# Side-chain recognition between a minibinder and a DUF6985 protein

The target is a DUF6985 domain-containing protein from Shewanella.

Target sequence: MNDPLLNKPSELIIEGELQCNDKLRIKMLEDVSLMTQETKHKILNAMLKMHKYFEDYCGDLEISLNTINEIAVNTQPLYIILDDTSTMETRAIRYHYTCNWETDHGVEVLILNGNQVIFVGNCGYTYGVLLSSIDSDLCLQNEDLNFLIA

Starting binder: GRKRSLILKLNFYFFELPDGKIKLDIFKYAANKYKKETLIFDTLEEAKKYADEYIDSVDGDVDKEKTEEVFGKSKNLNSLQLWTVDIYKR

The predicted pose of the binder on its target:
């Protein structure tokens, strides 16, 4: 299916029991199709901040990008992941990207309930942020790696 | 600089459950493949052994970062460790 951010082919991954929950799955696929321009702009701006952070932090990046259009052109979608922690009240979708403007660890975006973006950063940190968003007593996030906040 | 080819990214989340058992969540990112696996162990040592053996089973150059301090706590779940493991083509 097409990634809503970049309008390019991406692989849909439906985790666990979501395969057997038609109502929840259908609702989450609607969330993907209804991503707003405001949400897209927010994500791309966070990706640009992420690029600039790694450009300053890592001296061996071979590319320097300055606009969200340049970010979009240099970013490829890999996965749309319907996360198995999802409920009808809190639907979690992770979007995974590959690109040449960060340190080859990949980029992941976490969106709740269609358009509530809560994480943009390297792959591997979104699960902690997701668990913390569901259970307020659980603090698993590393805020230094979430480029949505800066 | 010469760029290494990342072939597999693994994240291991180690949690302590209220009954004292260990929940291990494993995330696997490879090319066009993604998989999440959850396992329960009696002890952290057993969970770590499983994770180390899993890493050793993959053919590649391993770059492993372990965070062995508690990340966060709740009444229902304690975060114990996160291992970030990148495996590159030889």
């Amino acid at each position: 299916m097409n990634d809503p951010l970049l309008n390019k082919p991406s692989e849909l991954i439906i985790e666990g029991e979501l395969q057997c929950n038609d109502k929840l799955r259908i609702k989450m696929l609607e969330d993907v199709s209804l991503m707003t321009q405001e949400t897209k702009h927010k994500i791309l701006n966070a990706m640009l901040k992420m690029h600039k952070y790694f450009e300053d932090y890592c001296g061996d990046l071979e590319i320097s990008l300055n606009t969200i259009n340049e970010i979009a052109v240099n970013t490829q979608p890999l996965y749309i992941i319907l996360d198995d922690t999802s409920t009808m009240e809190t639907r979690a979708i992770r979007y995974h990207y590959t690109c040449n403007w960060e340190t080859d660890h990949g980029v992941e975006v976490l969106i709740l309930n269609g358009n509530q973006v809560i994480f943009v950063g390297n792959c591997g940190y979104t699960y902690g942020v997701l668990l913390s968003s569901i259970d307020s007593d659980l603090c698993l996030q590393n805020e230094d790696l979430n480029f949505l906040i800066a | 600089g010469r760029k290494r080819s990342l072939i597999l990214k693994l994240n291991f989340y180690f949690f302590e459950l209220p009954d004292g058992k260990i929940k291990l969540d494993i995330f696997k990112y490879a090319a066009n493949k993604y998989k999440k696996e959850t396992l329960i162990f009696d002890t952290l040592e057993e969970a770590k052994k499983y994770a180390d053996e899993y890493i050793d089973s993959v053919d590649g150059d391993v770059d492993k970062e372990k965070t062995e301090e508690v990340f966060g706590k709740s009444k229902n779940l304690n975060s114990l460790q996160l291992w970030t493991v990148d495996i590159y083509k030889r």

All structures and binding outcomes here are computed predictions, not experimental measurements.

## The third strand and the loops

The first mutant carries N32W, at a binder loop residue whose backbone hydrogen-bonds to target Tyr79. Predicted binding is essentially unchanged, so the starting binder remains the baseline. Trp32 keeps the bond, which needs no particular side chain, and rests against target Leu78 to no evident benefit.

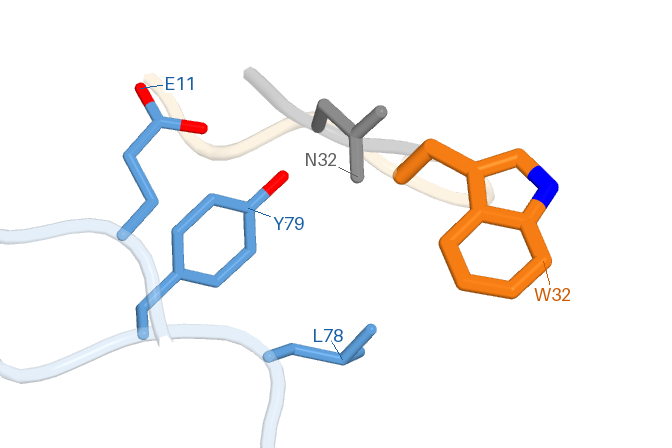
N32W near target Leu78 and Tyr79, with the old side chain gray, the new one orange and target residues blue. Here and below, any dashes link polar atoms that lie close in one sampled model; only those that persist from model to model count as bonds in the text.

Y34W replaces a third-strand tyrosine that lies against target Ile13 and Ile81 and hydrogen-bonds to Glu15 and Arg94. The result is a predicted loss. The mutant cannot be placed reliably on the target, but tryptophan is larger and lacks the hydroxyl, so it probably cannot reproduce this mixed polar and nonpolar fit.

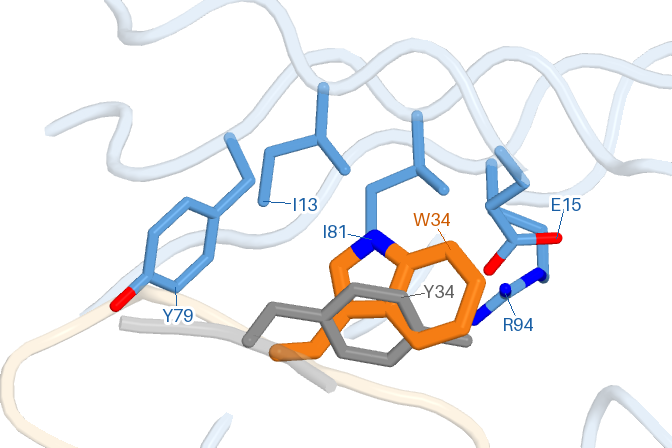
Y34W laid onto the earlier pose, among target Ile13, Glu15, Ile81 and Arg94.

G72S and S74K alter a binder loop where Gly72 has no lasting contact and Ser74 only grazes target Asp135. The pair is neutral in the prediction and is set aside. Neither new residue finds a steady partner.

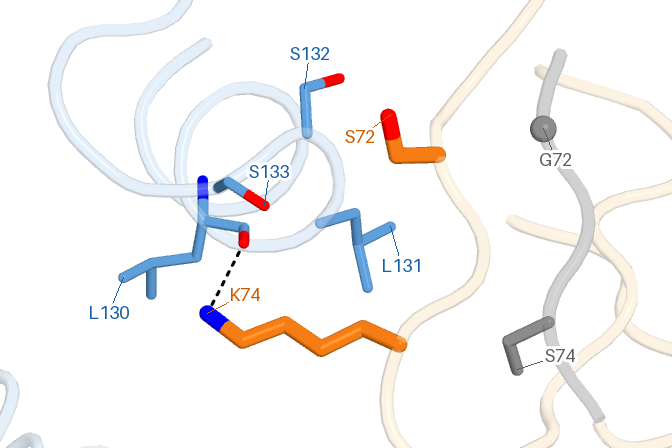
G72S and S74K, with the old binder laid onto the new pose, near target Leu130 to Ser133.

## The strands facing target Gly124 and Tyr127

D25N changes a second-strand aspartate that touches and hydrogen-bonds to target Tyr127. A large predicted gain follows, and this mutant becomes the baseline. Asn25 keeps the bond, while binder Tyr13, Lys36 and Leu80 gain contacts with target Leu131, Glu15 and Leu138, respectively, and binder Lys9 leaves target Cys123. A neutral amide probably costs less to shield from water than a carboxylate.

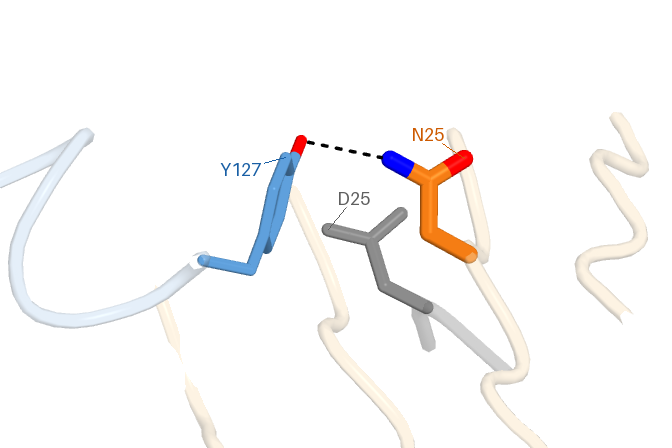
D25N beside target Tyr127.

On the first strand, N11S shortens an asparagine that hydrogen-bonds to the backbone of target Gly124. This brings a predicted loss. Ser11 scarcely reaches the glycine, suggesting that it is too short to make the bond.

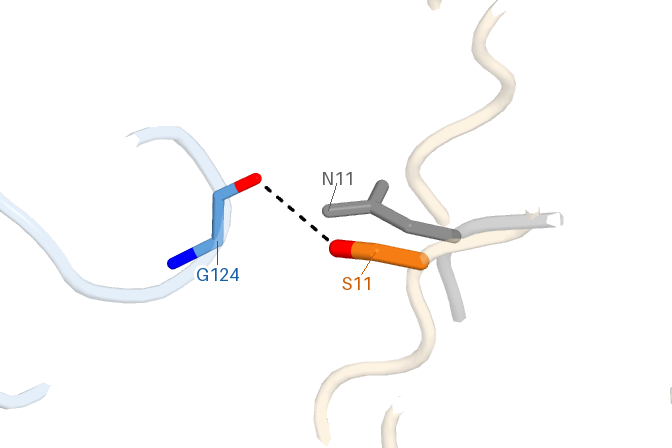
N11S beside target Gly124.

F15R puts a charge in place of a ring lying against target Tyr127 and Leu131. The prediction is a loss. Arg15 only brushes target Leu131 and Asp135, the binder shifts, and its Asn11 and Ser74 lose their hydrogen bonds to the target. The ring appears to help position the binder on this hydrophobic helix surface.

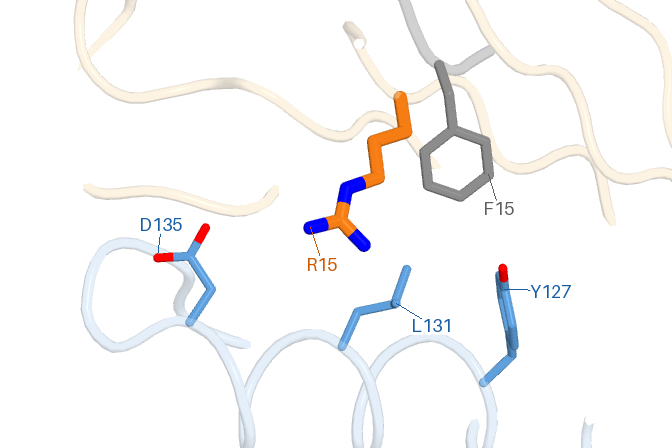
F15R with target Tyr127, Leu131 and Asp135.

## The fourth strand and the flanking loops

Binder Phe71 rests on target Leu140, and F71R makes it an arginine. The mutant shows a predicted loss. Arg71 merely skims target Cys139, and its charge probably suits the nearby leucine poorly.

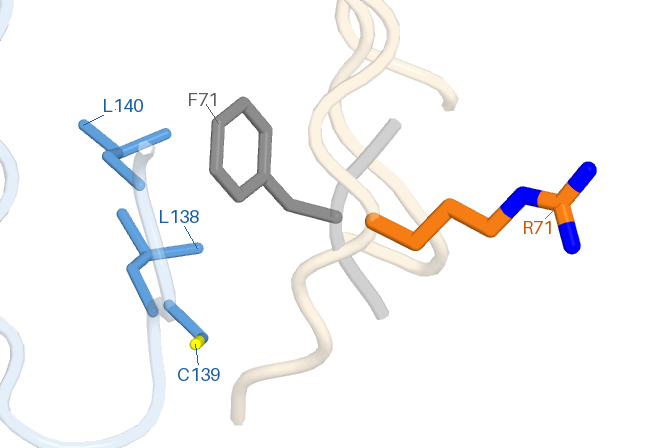
F71R with target Leu138, Cys139 and Leu140.

G72I adds a branched side chain at a loop glycine with no stable target contact. It too gives a predicted loss. Ile72 lightly touches target Asp137, Cys139 and Gln141. Since serine is tolerated in the earlier pair, bulk or branching is a likelier cause than a strict need for glycine.

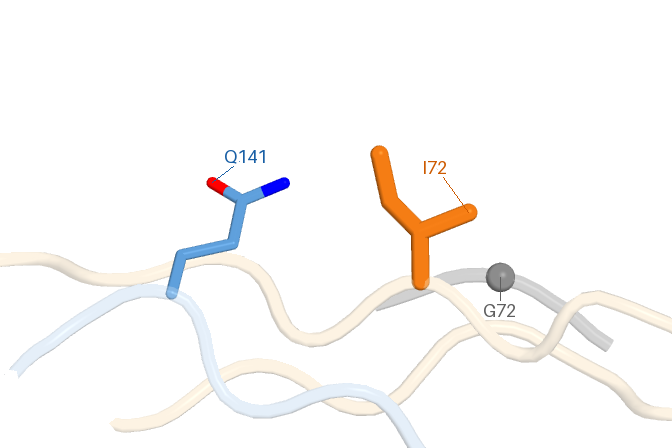
G72I near target Gln141.

F71L returns to the ring that sits on target Leu140. Neither gain nor loss is predicted, and the baseline keeps Phe71. Leu71 makes a backbone-to-backbone hydrogen bond with target Cys139. Set beside arginine, this suggests that hydrophobicity matters here more than aromaticity.

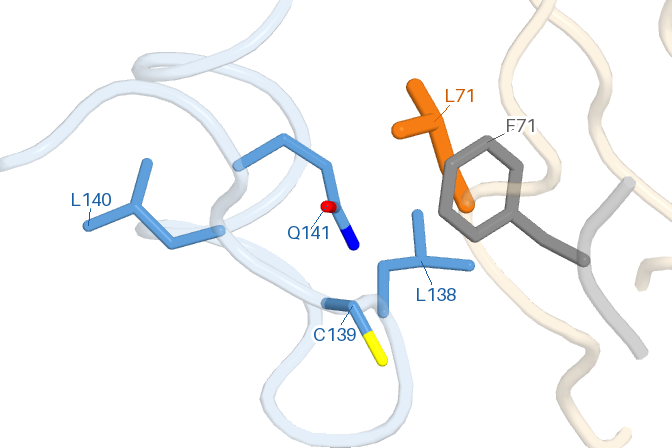
F71L with target Leu138 to Gln141.

K3R and S79V change two binder loops, where Lys3 forms a salt bridge with target Asp60 and Ser79 has no regular partner. Together they yield a predicted gain, and both enter the baseline. Arg3 lies against target Cys58, and Val79 takes over target Leu138 from binder Leu80. Binder Asn76 and Leu77 add backbone hydrogen bonds to target Asp135, with Leu77 also meeting target Leu131. A better-seated loop may contribute, but neither substitution can be credited alone.

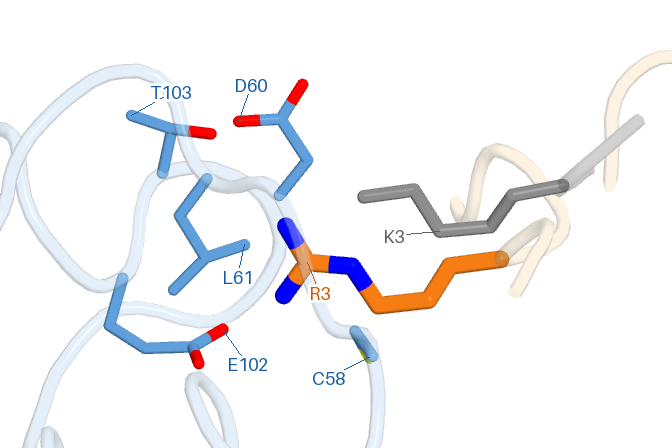
K3R near target Cys58, Asp60 and Glu102.

## Polar side chains across the strands

N11V places a nonpolar group where binder Asn11 bonds to the backbone of target Gly124. A predicted loss results. Val11 hardly contacts the glycine, and the backbone bonds from binder Asn76 and Leu77 to target Asp135 disappear. Together with serine, valine implies that this site needs both reach and a hydrogen-bonding group.

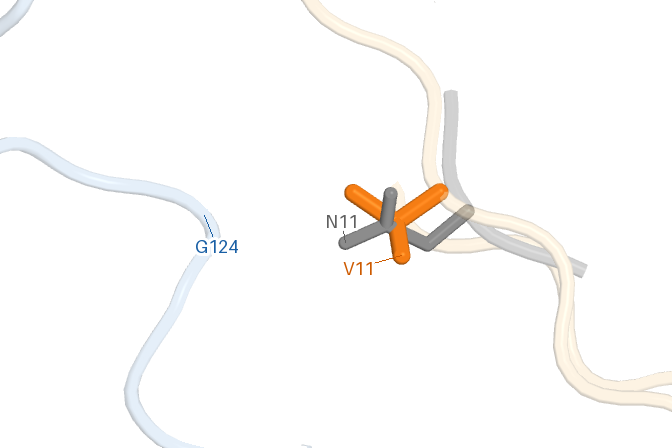
N11V beside target Gly124.

E69W replaces a fourth-strand glutamate that lies along target Gln141 and Asn142 and hydrogen-bonds to their backbone. The substitution registers as a predicted loss. Trp69 holds no persistent contact, probably because an indole cannot accept hydrogen bonds as a carboxylate does.

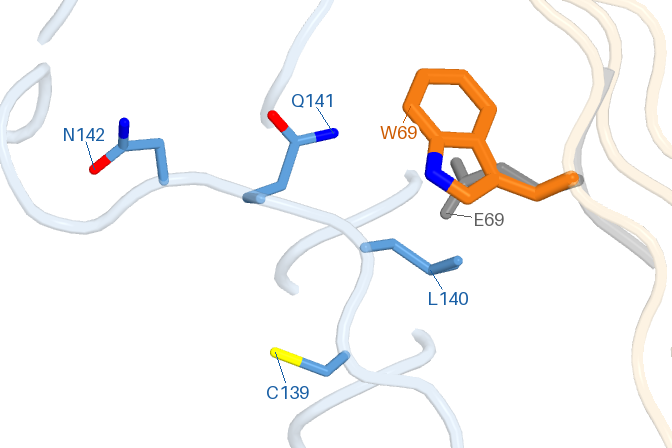
E69W with target Cys139 to Asn142.

K33L exchanges a third-strand lysine that only grazes target Tyr79. With a predicted gain, it joins the baseline. Leu33 itself makes only glancing contact with target Leu78, Tyr79 and His96. Elsewhere, binder Arg3 hydrogen-bonds to target Asn122, binder Tyr29 meets target Glu108, and the backbone of binder Ala30 bonds to target His96. The benefit may therefore be indirect, through closer seating of the neighboring strand.

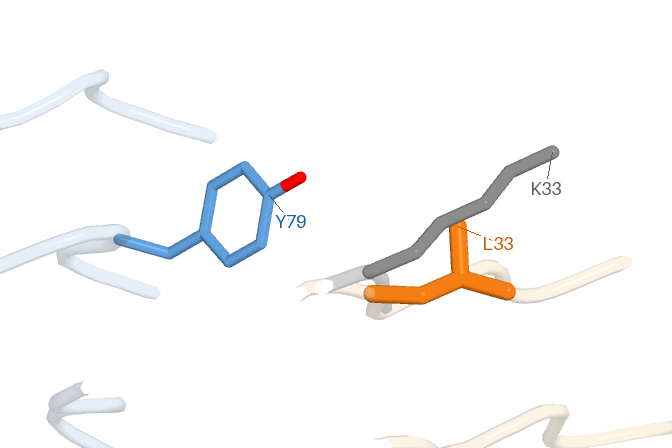
K33L beside target Tyr79.

K9S trims a first-strand lysine that lies across target Gly124 and Tyr125 and hydrogen-bonds to the latter. The predicted loss is large. Ser9 makes no steady contact, and the bonds from binder Arg3 to target Asn122 and binder Ala30 to target His96 vanish. Lysine seems to supply both a long packing surface and a polar tip.

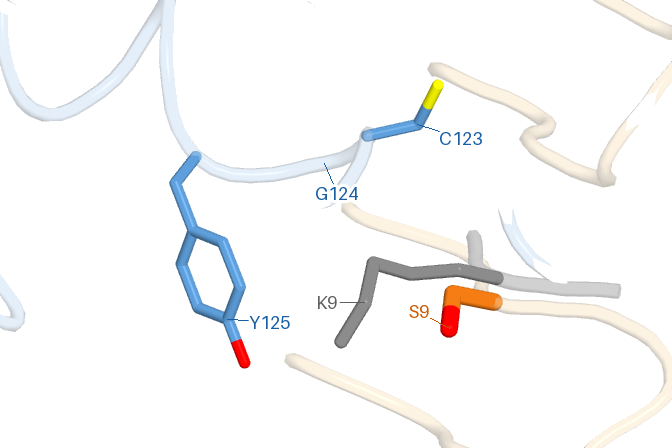
K9S with target Cys123, Gly124 and Tyr125.

## Packing positions in the loops and strands

L6F and K36I come together. Binder Leu6 touches target His105, while binder Lys36 forms salt bridges with target Glu15 and Asp84. This mutant suffers a large predicted loss. Phe6 stays on the histidine and adds a backbone hydrogen bond, whereas Ile36 touches the glutamate but cannot pair with either acid. Binder Arg3 also loses contacts, including a salt bridge to target Glu102. Lost charge pairing is a plausible cause, though the two substitutions cannot be separated.

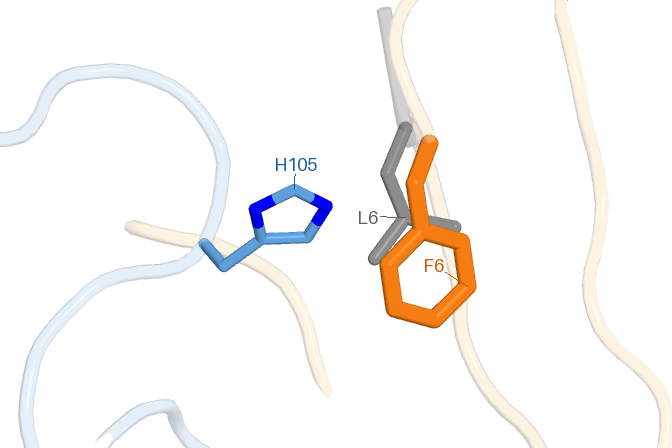
L6F beside target His105.

L77E introduces an acid at a loop leucine that nestles against target Leu131, Ile134 and Asp135 and bonds to the last through its backbone. A loss is predicted. Glu77 has no settled contact, and binder Glu69 and Phe71 part from target Gln141 and Leu138, respectively. A carboxylate probably fits badly among hydrophobic residues and beside another acid.

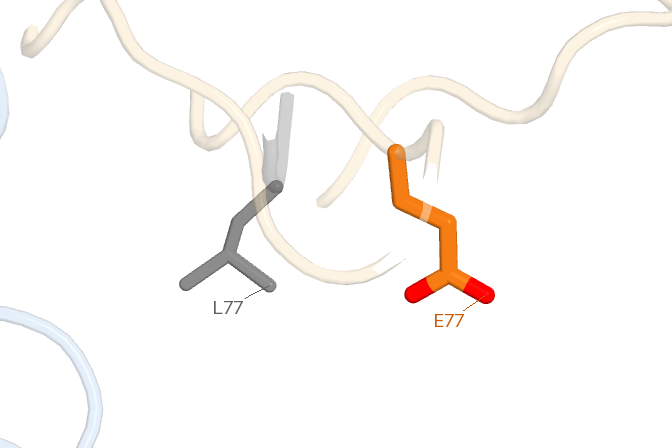
L77E, with the old binder laid onto the new pose and no target residue near enough to draw.

Y13L replaces a first-strand tyrosine that covers target Tyr127, Gly128 and Leu131 and hydrogen-bonds to the glycine's backbone. The outcome is a large predicted loss. Leu13 retains only target Tyr127, and binder Asn25 and Leu77 lose their hydrogen bonds to the target. The flat ring likely fills the space over the glycine in a way leucine cannot.

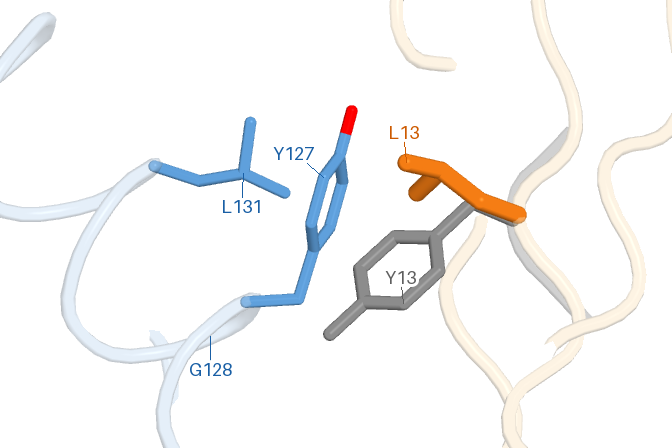
Y13L with target Tyr127, Gly128 and Leu131.

## The turn beside target Tyr79

N32H alters a residue that now only skims target Leu78, Tyr79, His96 and Thr98. Predicted binding stays about level, and Asn32 is retained. His32 rests on target Thr98, but as with tryptophan, a ring here appears to add little.

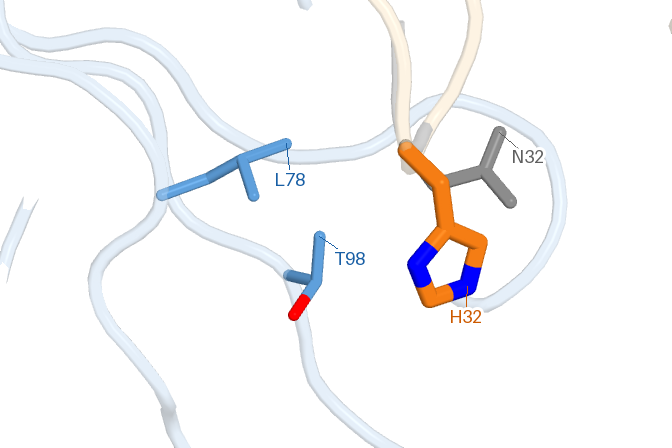
N32H with target Leu78 and Thr98.

L33E puts a negative charge where binder Leu33 lightly meets target Leu78, Tyr79 and His96. It produces a predicted loss. Glu33 stays at the margin, while the Arg3 and Ala30 hydrogen bonds that the binder gains with leucine disappear. Leucine outranks both lysine and glutamate, suggesting a preference for an uncharged residue that the direct contacts do not explain.

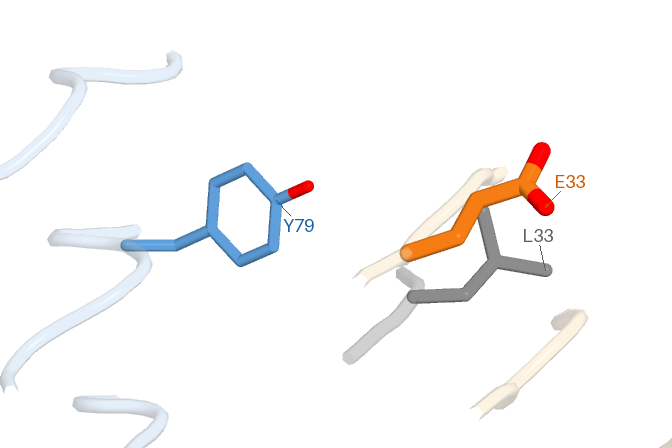
L33E beside target Tyr79.

## The whole interface

The best design carries K3R, D25N, K33L and S79V. It shows a large predicted gain over the start, and its interface is modelled with confidence.

Final binder: GRRRSLILKLNFYFFELPDGKIKLNIFKYAANLYKKETLIFDTLEEAKKYADEYIDSVDGDVDKEKTEEVFGKSKNLNVLQLWTVDIYKR

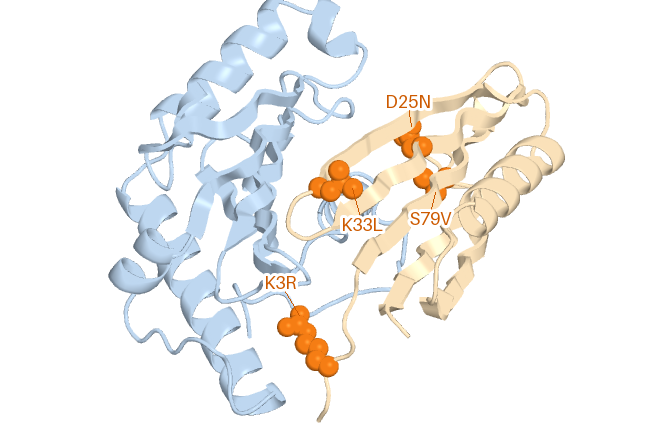
The final complex, with the target pale blue, the binder pale orange and side chains that differ from the start as orange spheres.

The predictions favor a binder that covers the target's Tyr127, Leu131 and Ile134 with aromatic rings at binder positions 13 and 15 and leucine at 77, with a neutral amide alongside at 25. Hydrophobic residues suit binder positions 33 and 71. Arginine at 3 and valine at 79 are favored as a pair, while position 32 tolerates both rings tried.

Around this center, the favored polar contacts depend on reach and matching chemistry. Binder Lys9 and Asn11 serve target Tyr125 and Gly124, and binder Glu69 meets the backbone of target Gln141 and Asn142. Binder Tyr34 combines packing with bonds to target Glu15 and Arg94, and binder Lys36 probably helps by pairing with target Glu15 and Asp84.

On the binder, the predictions argue against charge at 15, 25, 33, 71 or 77, shorter side chains at 9, 11 or 13, tryptophan at 34 or 69, and a bulky branched residue at 72.